# Reading side-chain swaps in a minibinder for a DUF4384 protein

The target is a DUF4384 domain-containing protein from a Pyrinomonadaceae bacterium, possibly just one domain of it.

Target sequence: MKKQALRIFTTVAFFAVLAAAPAYAQSGSRIVGRATIPFDFVIKNEKAASGQYTVERINSSSGTTVLLLRSADGRGIEMFMPMTVQAGESVDRGKLVFHRYGDQYFLYQIWQSGDQLGHELPKSRRERVLRQEVARAMSQHQKVTIALNR

Starting binder, 70 residues: SYESDRRLFKQYQLELQMEVLRSLVSPFSKKSDVYKKFERLEKRFKANPGHPEAFFDEMAELFDDIMDAQ

Structure prediction before any mutation:
Amino acid sequence: MKKQALRIFTTVAFFAVLAAAPAYAQSGSRIVGRATIPFDFVIKNEKAASGQYTVERINSSSGTTVLLLRSADGRGIEMFMPMTVQAGESVDRGKLVFHRYGDQYFLYQIWQSGDQLGHELPKSRRERVLRQEVARAMSQHQKVTIALNR
Amino acid sequence: SYESDRRLFKQYQLELQMEVLRSLVSPFSKKSDVYKKFERLEKRFKANPGHPEAFFDEMAELFDDIMDAQ
């Protein structure tokens, strides 16, 4: 039994109860989009394999955003509360934005097609170290974009 | 005022996240590590709400701690 799968089921049931919502609200997650990510990456402090992923929004009466990144093979599941950020104008195509440091990729932002608001993740401990190393070496990280399709 | 509007928007979002954390931690014993961390974080956040970026990472870590403790 995978630790991450148990966390996801517990979390979803817990959120469904938080707002005193009826039991039927517990099935309120919605798929935001799908992506094929052709590299291994880091989300928060967890490593994730390359593959096909879904991004889901978990409905909550609290008004906050909770997202779920789920691998298609069921091996990787991460739940998080991102910060909402503004683009200034609507994003034409949905996308995942990664920061790249050499061969290491870190999920940074998630954008839905047609939205003016995006979701930004906190930086992992590993990314913070790499950012200092890159700055000391007088170089730059790269941004890599992956399509997020409905 | 653009920067002040962005800061207020971030502050509002963190207030909403704090409410989620309060609800998530409420079933835990008041003596548990996650409950004590929440109380300290909430106290600090209420005392110094003008610097929201510092709290985002800490709230995200507490969220993970609560999920791991269940």

The binder's first and third helices face a target site combining a hydrophobic stretch from Met79 to Met83, helical Phe14 and Leu18, and a charged region around Pro122. Nothing here is measured: all structures and binding effects come from computation. Each candidate is compared with the parent sequence, the best design so far.

## Candidate 1

Q: Binder Ala60, in helix 3, rests against target Pro122. What does A60S do?

A: Predicted affinity increases greatly, and A60S enters the parent sequence. Serine keeps the same contact, so the contacts do not explain the gain.

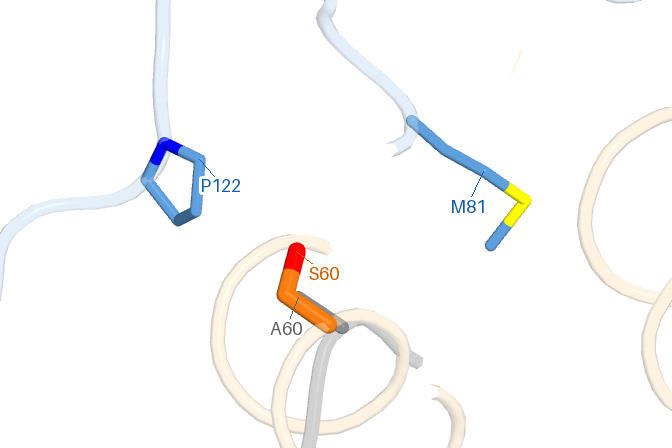
A60S beside target Met81 and Pro122, with the old side chain gray, the new one orange and target residues blue. Here and below, any dashes link polar atoms that lie close in one sampled model; the text goes by what most predictions agree on, which may be fewer bonds.

## Candidate 2

Q: Binder Gln17, in helix 1, lies against target Met81 and hydrogen-bonds to the Pro82 backbone. Binder Ser23 grazes target Leu18, and binder Met67 grazes target Arg7 and Thr11. What follows from Q17L, S23Y and M67N?

A: The modelled interface deteriorates sharply, leaving no reliable binding arrangement. Leucine cannot make glutamine's hydrogen bond, a plausible cause, though the swaps are not separated.

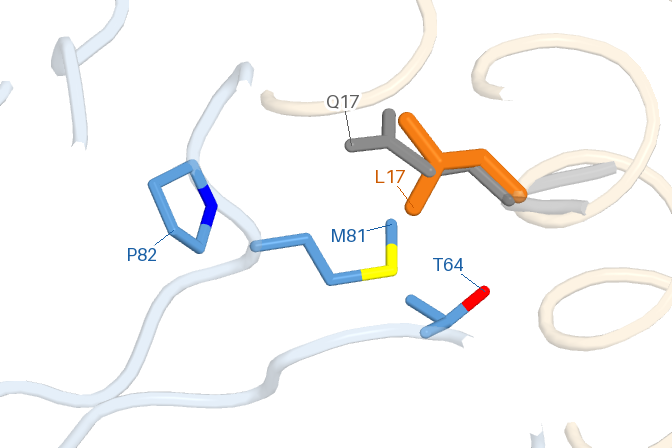
Q17L, overlaid on the earlier pose, with target Thr64, Met81 and Pro82.

## Candidate 3

Q: Binder Ser60 touches target Pro122. How does S60L fare?

A: It is predicted to be severely damaging, and the binder cannot be placed with confidence. A space that accepts alanine and serine is probably too tight for leucine.

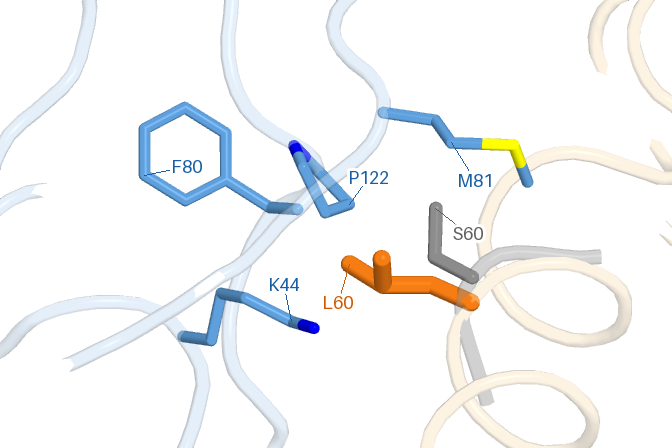
S60L, overlaid on the earlier pose, with target Lys44, Phe80, Met81 and Pro122.

## Candidate 4

Q: Binder Leu16 brushes target Gly63 and Thr64, binder Gln17 engages target Met81 and Pro82, and the binder's loop residue Phe28 has no stable partner. What about L16R, Q17E and F28Y?

A: This is expected to be a much weaker binder, with no dependable pose. Glutamate cannot donate a hydrogen bond to a backbone carbonyl, although the other swaps may contribute.

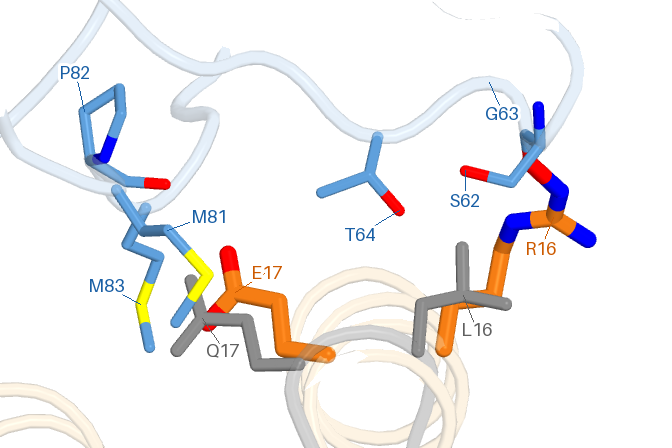
L16R and Q17E near target Ser62, Gly63, Thr64 and Met81 to Met83.

## Candidate 5

Q: Binder Gln13, in helix 1, contacts target Met83 and Thr84, hydrogen-bonding to Thr84's backbone and side chain. What does Q13R do?

A: Predicted affinity decreases steeply, and no convincing complex emerges. Arginine is longer and charged, and probably cannot reproduce the amide's paired bonds.

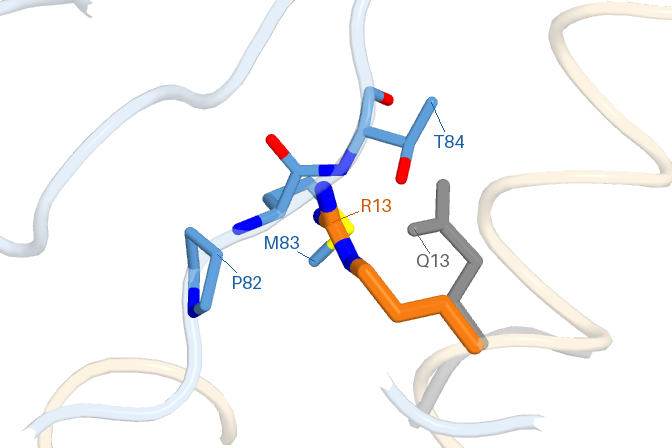
Q13R, overlaid on the earlier pose, with target Pro82, Met83 and Thr84.

## Candidate 6

Q: The binder's last residue, Gln70, touches target Thr10. What is the effect of Q70L?

A: The swap is predicted to be tolerated, with no real gain, and is not kept. Leucine touches target Ala13 instead, perhaps exchanging one peripheral contact for another.

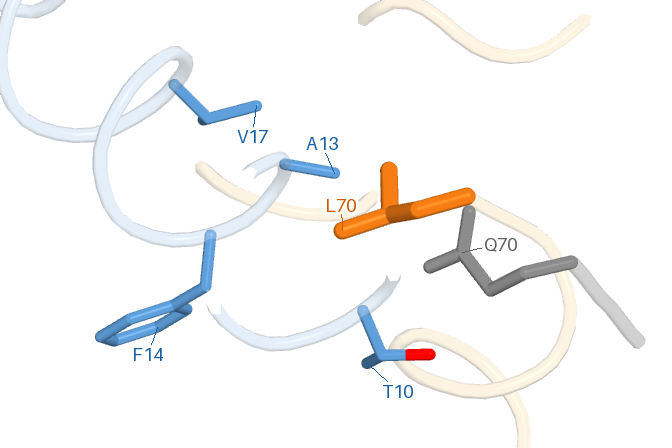
Q70L with target Thr10, Ala13, Phe14 and Val17.

## Candidate 7

Q: Binder Gln17 meets target Met81 and bonds to the Pro82 backbone. How does Q17V fare alone?

A: The modelled interface deteriorates badly, with no trustworthy pose. Valine, like leucine and glutamate, lacks a side-chain hydrogen-bond donor, suggesting that the amide matters.

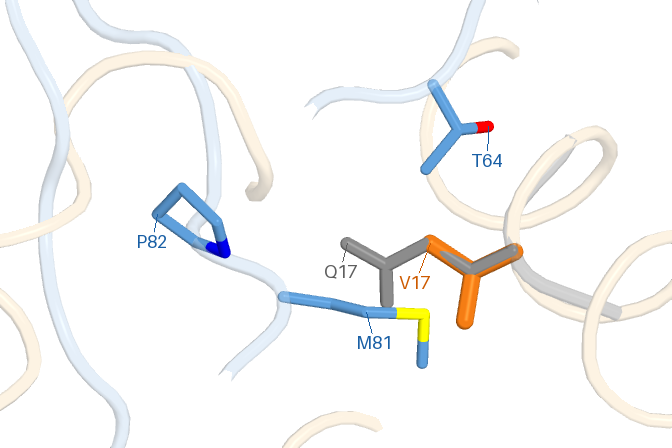
Q17V, overlaid on the earlier pose, with target Thr64, Met81 and Pro82.

## Candidate 8

Q: Binder Ser26, ending helix 1, makes no lasting target contact. What does S26A do?

A: Predicted affinity is essentially unchanged, and the parent sequence stays. Alanine also finds no partner, which likely explains the indifference.

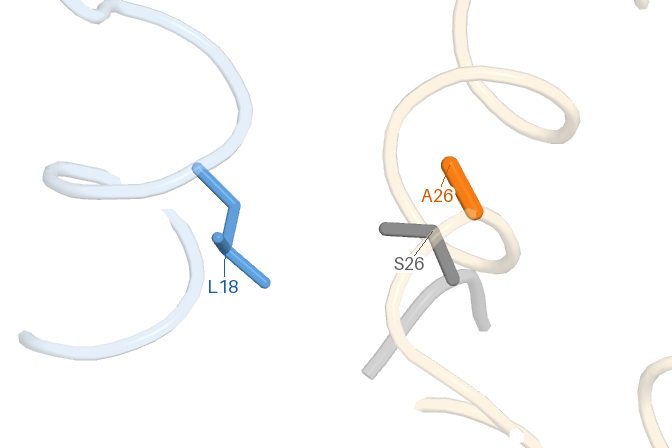
S26A with target Leu18.

## Candidate 9

Q: Binder Asp57, in helix 3, forms a salt bridge with target Arg128. What follows from D57M?

A: This is expected to be a stronger binder, and it becomes the parent sequence. Methionine lies against Arg128, while binder Gln17 gains a hydrogen bond to the target's Met81 backbone. Packing and a closer fit may outweigh the lost charge pair.

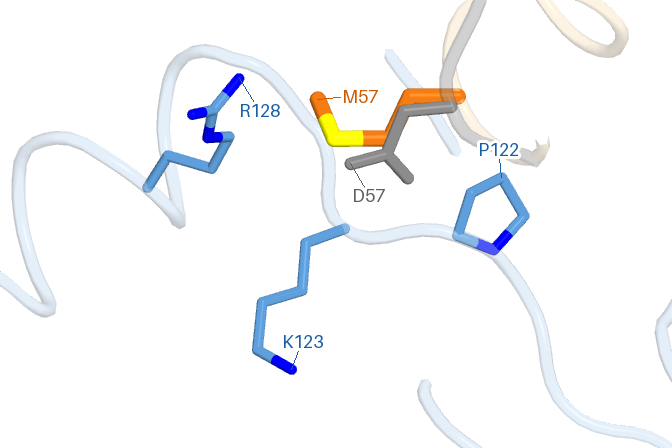
D57M with target Pro122, Lys123 and Arg128.

## Candidate 10

Q: Binder Val20 touches target Thr64 and Met81, and binder Asp68 grazes target Arg7. Binder Phe56, in helix 3, covers target Pro82, Met83 and Glu120 to Pro122. What about V20A, F56E and D68Q?

A: Predicted affinity decreases. The binder shifts, its Ala20 and Gln68 make only glancing contacts, and its Glu56 retains just target Met83. Lost packing and a negative charge near target Glu120 are plausible contributors.

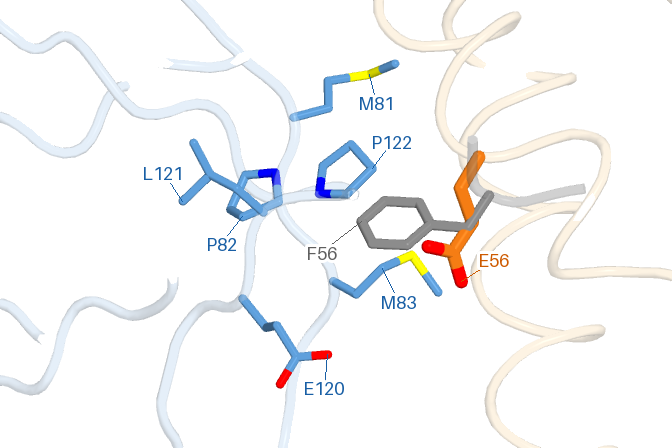
F56E with target Met81 to Met83 and Glu120 to Pro122.

## Candidate 11

Q: Binder Phe63, in helix 3, lies across target Met79, Phe80 and Met81. How does F63L fare?

A: The swap is predicted to be damaging. Leucine reaches the same residues, so the cause is unclear, though a flat ring may cover them better.

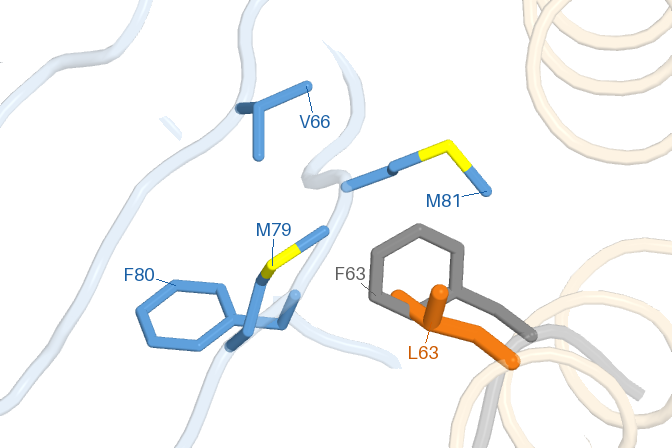
F63L with target Val66, Met79, Phe80 and Met81.

## Candidate 12

Q: The binder's loop residue Gly50 has no steady partner, its Glu53 sits near like-charged target Glu120, and its Phe56 covers the patch around target Pro82 and Pro122. What do G50K, E53D and F56H do?

A: The modelled interface improves, and all three enter the parent sequence. Binder His56 keeps most of the packing and hydrogen-bonds to the target's Met81 backbone. Binder Asp53, still near Glu120, forms a salt bridge with target Lys123, and binder Lys10 pairs with Glu120. Binder Lys50 remains unengaged. These polar links probably help, but no swap can be credited alone.

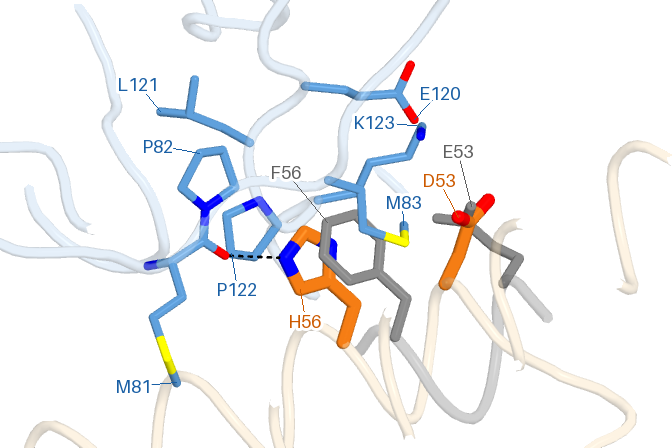
F56H and E53D with target Met81 to Met83 and Glu120 to Lys123.

## Candidate 13

Q: Binder Leu24 contacts target Phe14 and Leu18, binder Phe63 contacts target Met79 and Met81, and binder Met67 contacts target Thr11. What about L24A, F63Y and M67A?

A: A far weaker binder is expected. Both alanines lose touch with the target, while tyrosine keeps the methionines and adds target Val66. Stripped hydrophobic contacts may be responsible, or a hydroxyl in nonpolar surroundings.

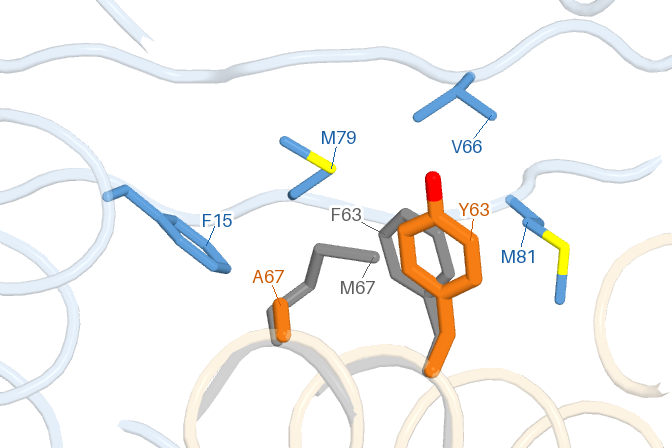
F63Y and M67A, with the old binder overlaid on the new pose, near target Phe15, Val66, Met79 and Met81.

## Candidate 14

Q: Binder Gln13 touches target Met83 and bonds twice to Thr84. What does Q13K do?

A: Predicted affinity decreases drastically. The binder adopts another pose, in which lysine has no consistent partner. As with arginine, a long cation seems unable to replace the amide.

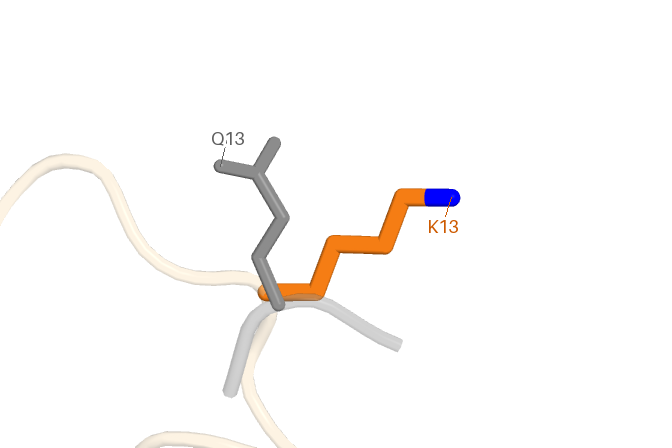
Q13K, with the old binder overlaid on the new pose and no target residue close enough to draw.

## Candidate 15

Q: Binder Asp53 pairs with target Lys123, binder Glu61 bonds to target Asn45 and pairs with Arg125, and binder Gln70 touches target Thr10. How do D53F, E61D and Q70R fare?

A: Together they are predicted to be highly damaging. The binder shifts: its Phe53 loses contact, its shorter Asp61 only brushes the former partners, and its Arg70 grazes target Phe14. Losing both salt bridges likely contributes.

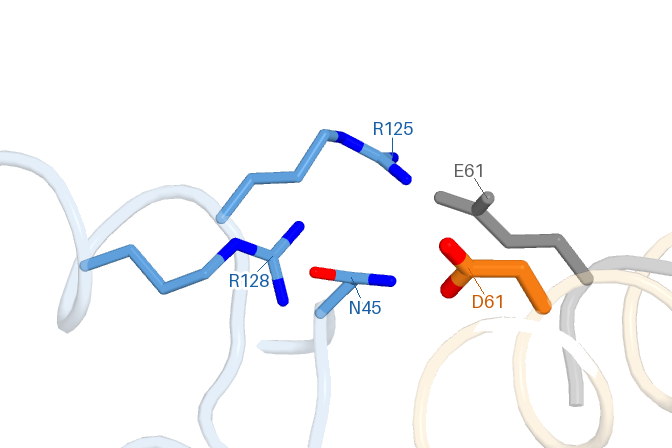
E61D with target Asn45, Arg125 and Arg128.

## Candidate 16

Q: Binder His56 bonds to the target's Met81 backbone and touches Pro82, Met83, Leu121 and Pro122. Binder Met67 and Gln70 meet target Thr11 and Thr10, respectively. What follows from H56L, M67I and Q70L?

A: The modelled interface deteriorates, and the parent sequence stands. Binder Leu56 keeps only target Met83, while binder Ile67 and Leu70 touch target Phe14. Q70L alone was neutral earlier, so ring loss is a reasonable suspect, though M67I remains untested separately.

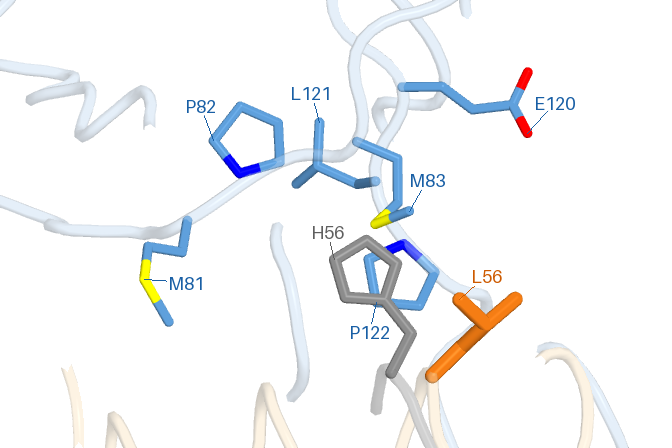
H56L with target Met81 to Met83 and Glu120 to Pro122.

## What the target wants

The best design is candidate 12, carrying G50K, E53D, F56H, D57M and A60S. It is expected to be a much stronger binder than the start, and its interface is confidently modelled.

Final sequence: SYESDRRLFKQYQLELQMEVLRSLVSPFSKKSDVYKKFERLEKRFKANPKHPDAFHMEMSELFDDIMDAQ

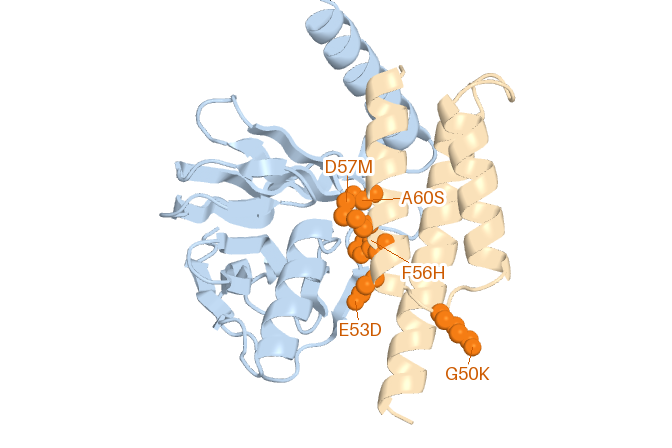
The final complex, with the target pale blue, the binder pale orange and the changed side chains as orange spheres.

The predictions favor glutamine at binder positions 13 and 17, hydrogen-bonding along target Met81 to Thr84. They favor small serine at binder position 60 against target Pro122, and phenylalanine at 63 over target Met79 and Met81. Binder position 56 appears to need a ring, with histidine adding a backbone bond, and 57 prefers methionine to aspartate.

On evidence from combined swaps only, they also favor hydrophobic bulk at binder positions 20 and 24, and acids at 53 and 61 facing target Lys123 and Arg125. Binder positions 26 and 70 appear more forgiving. The predictions argue against replacing either anchoring glutamine, crowding position 60 or trimming the hydrophobic contacts.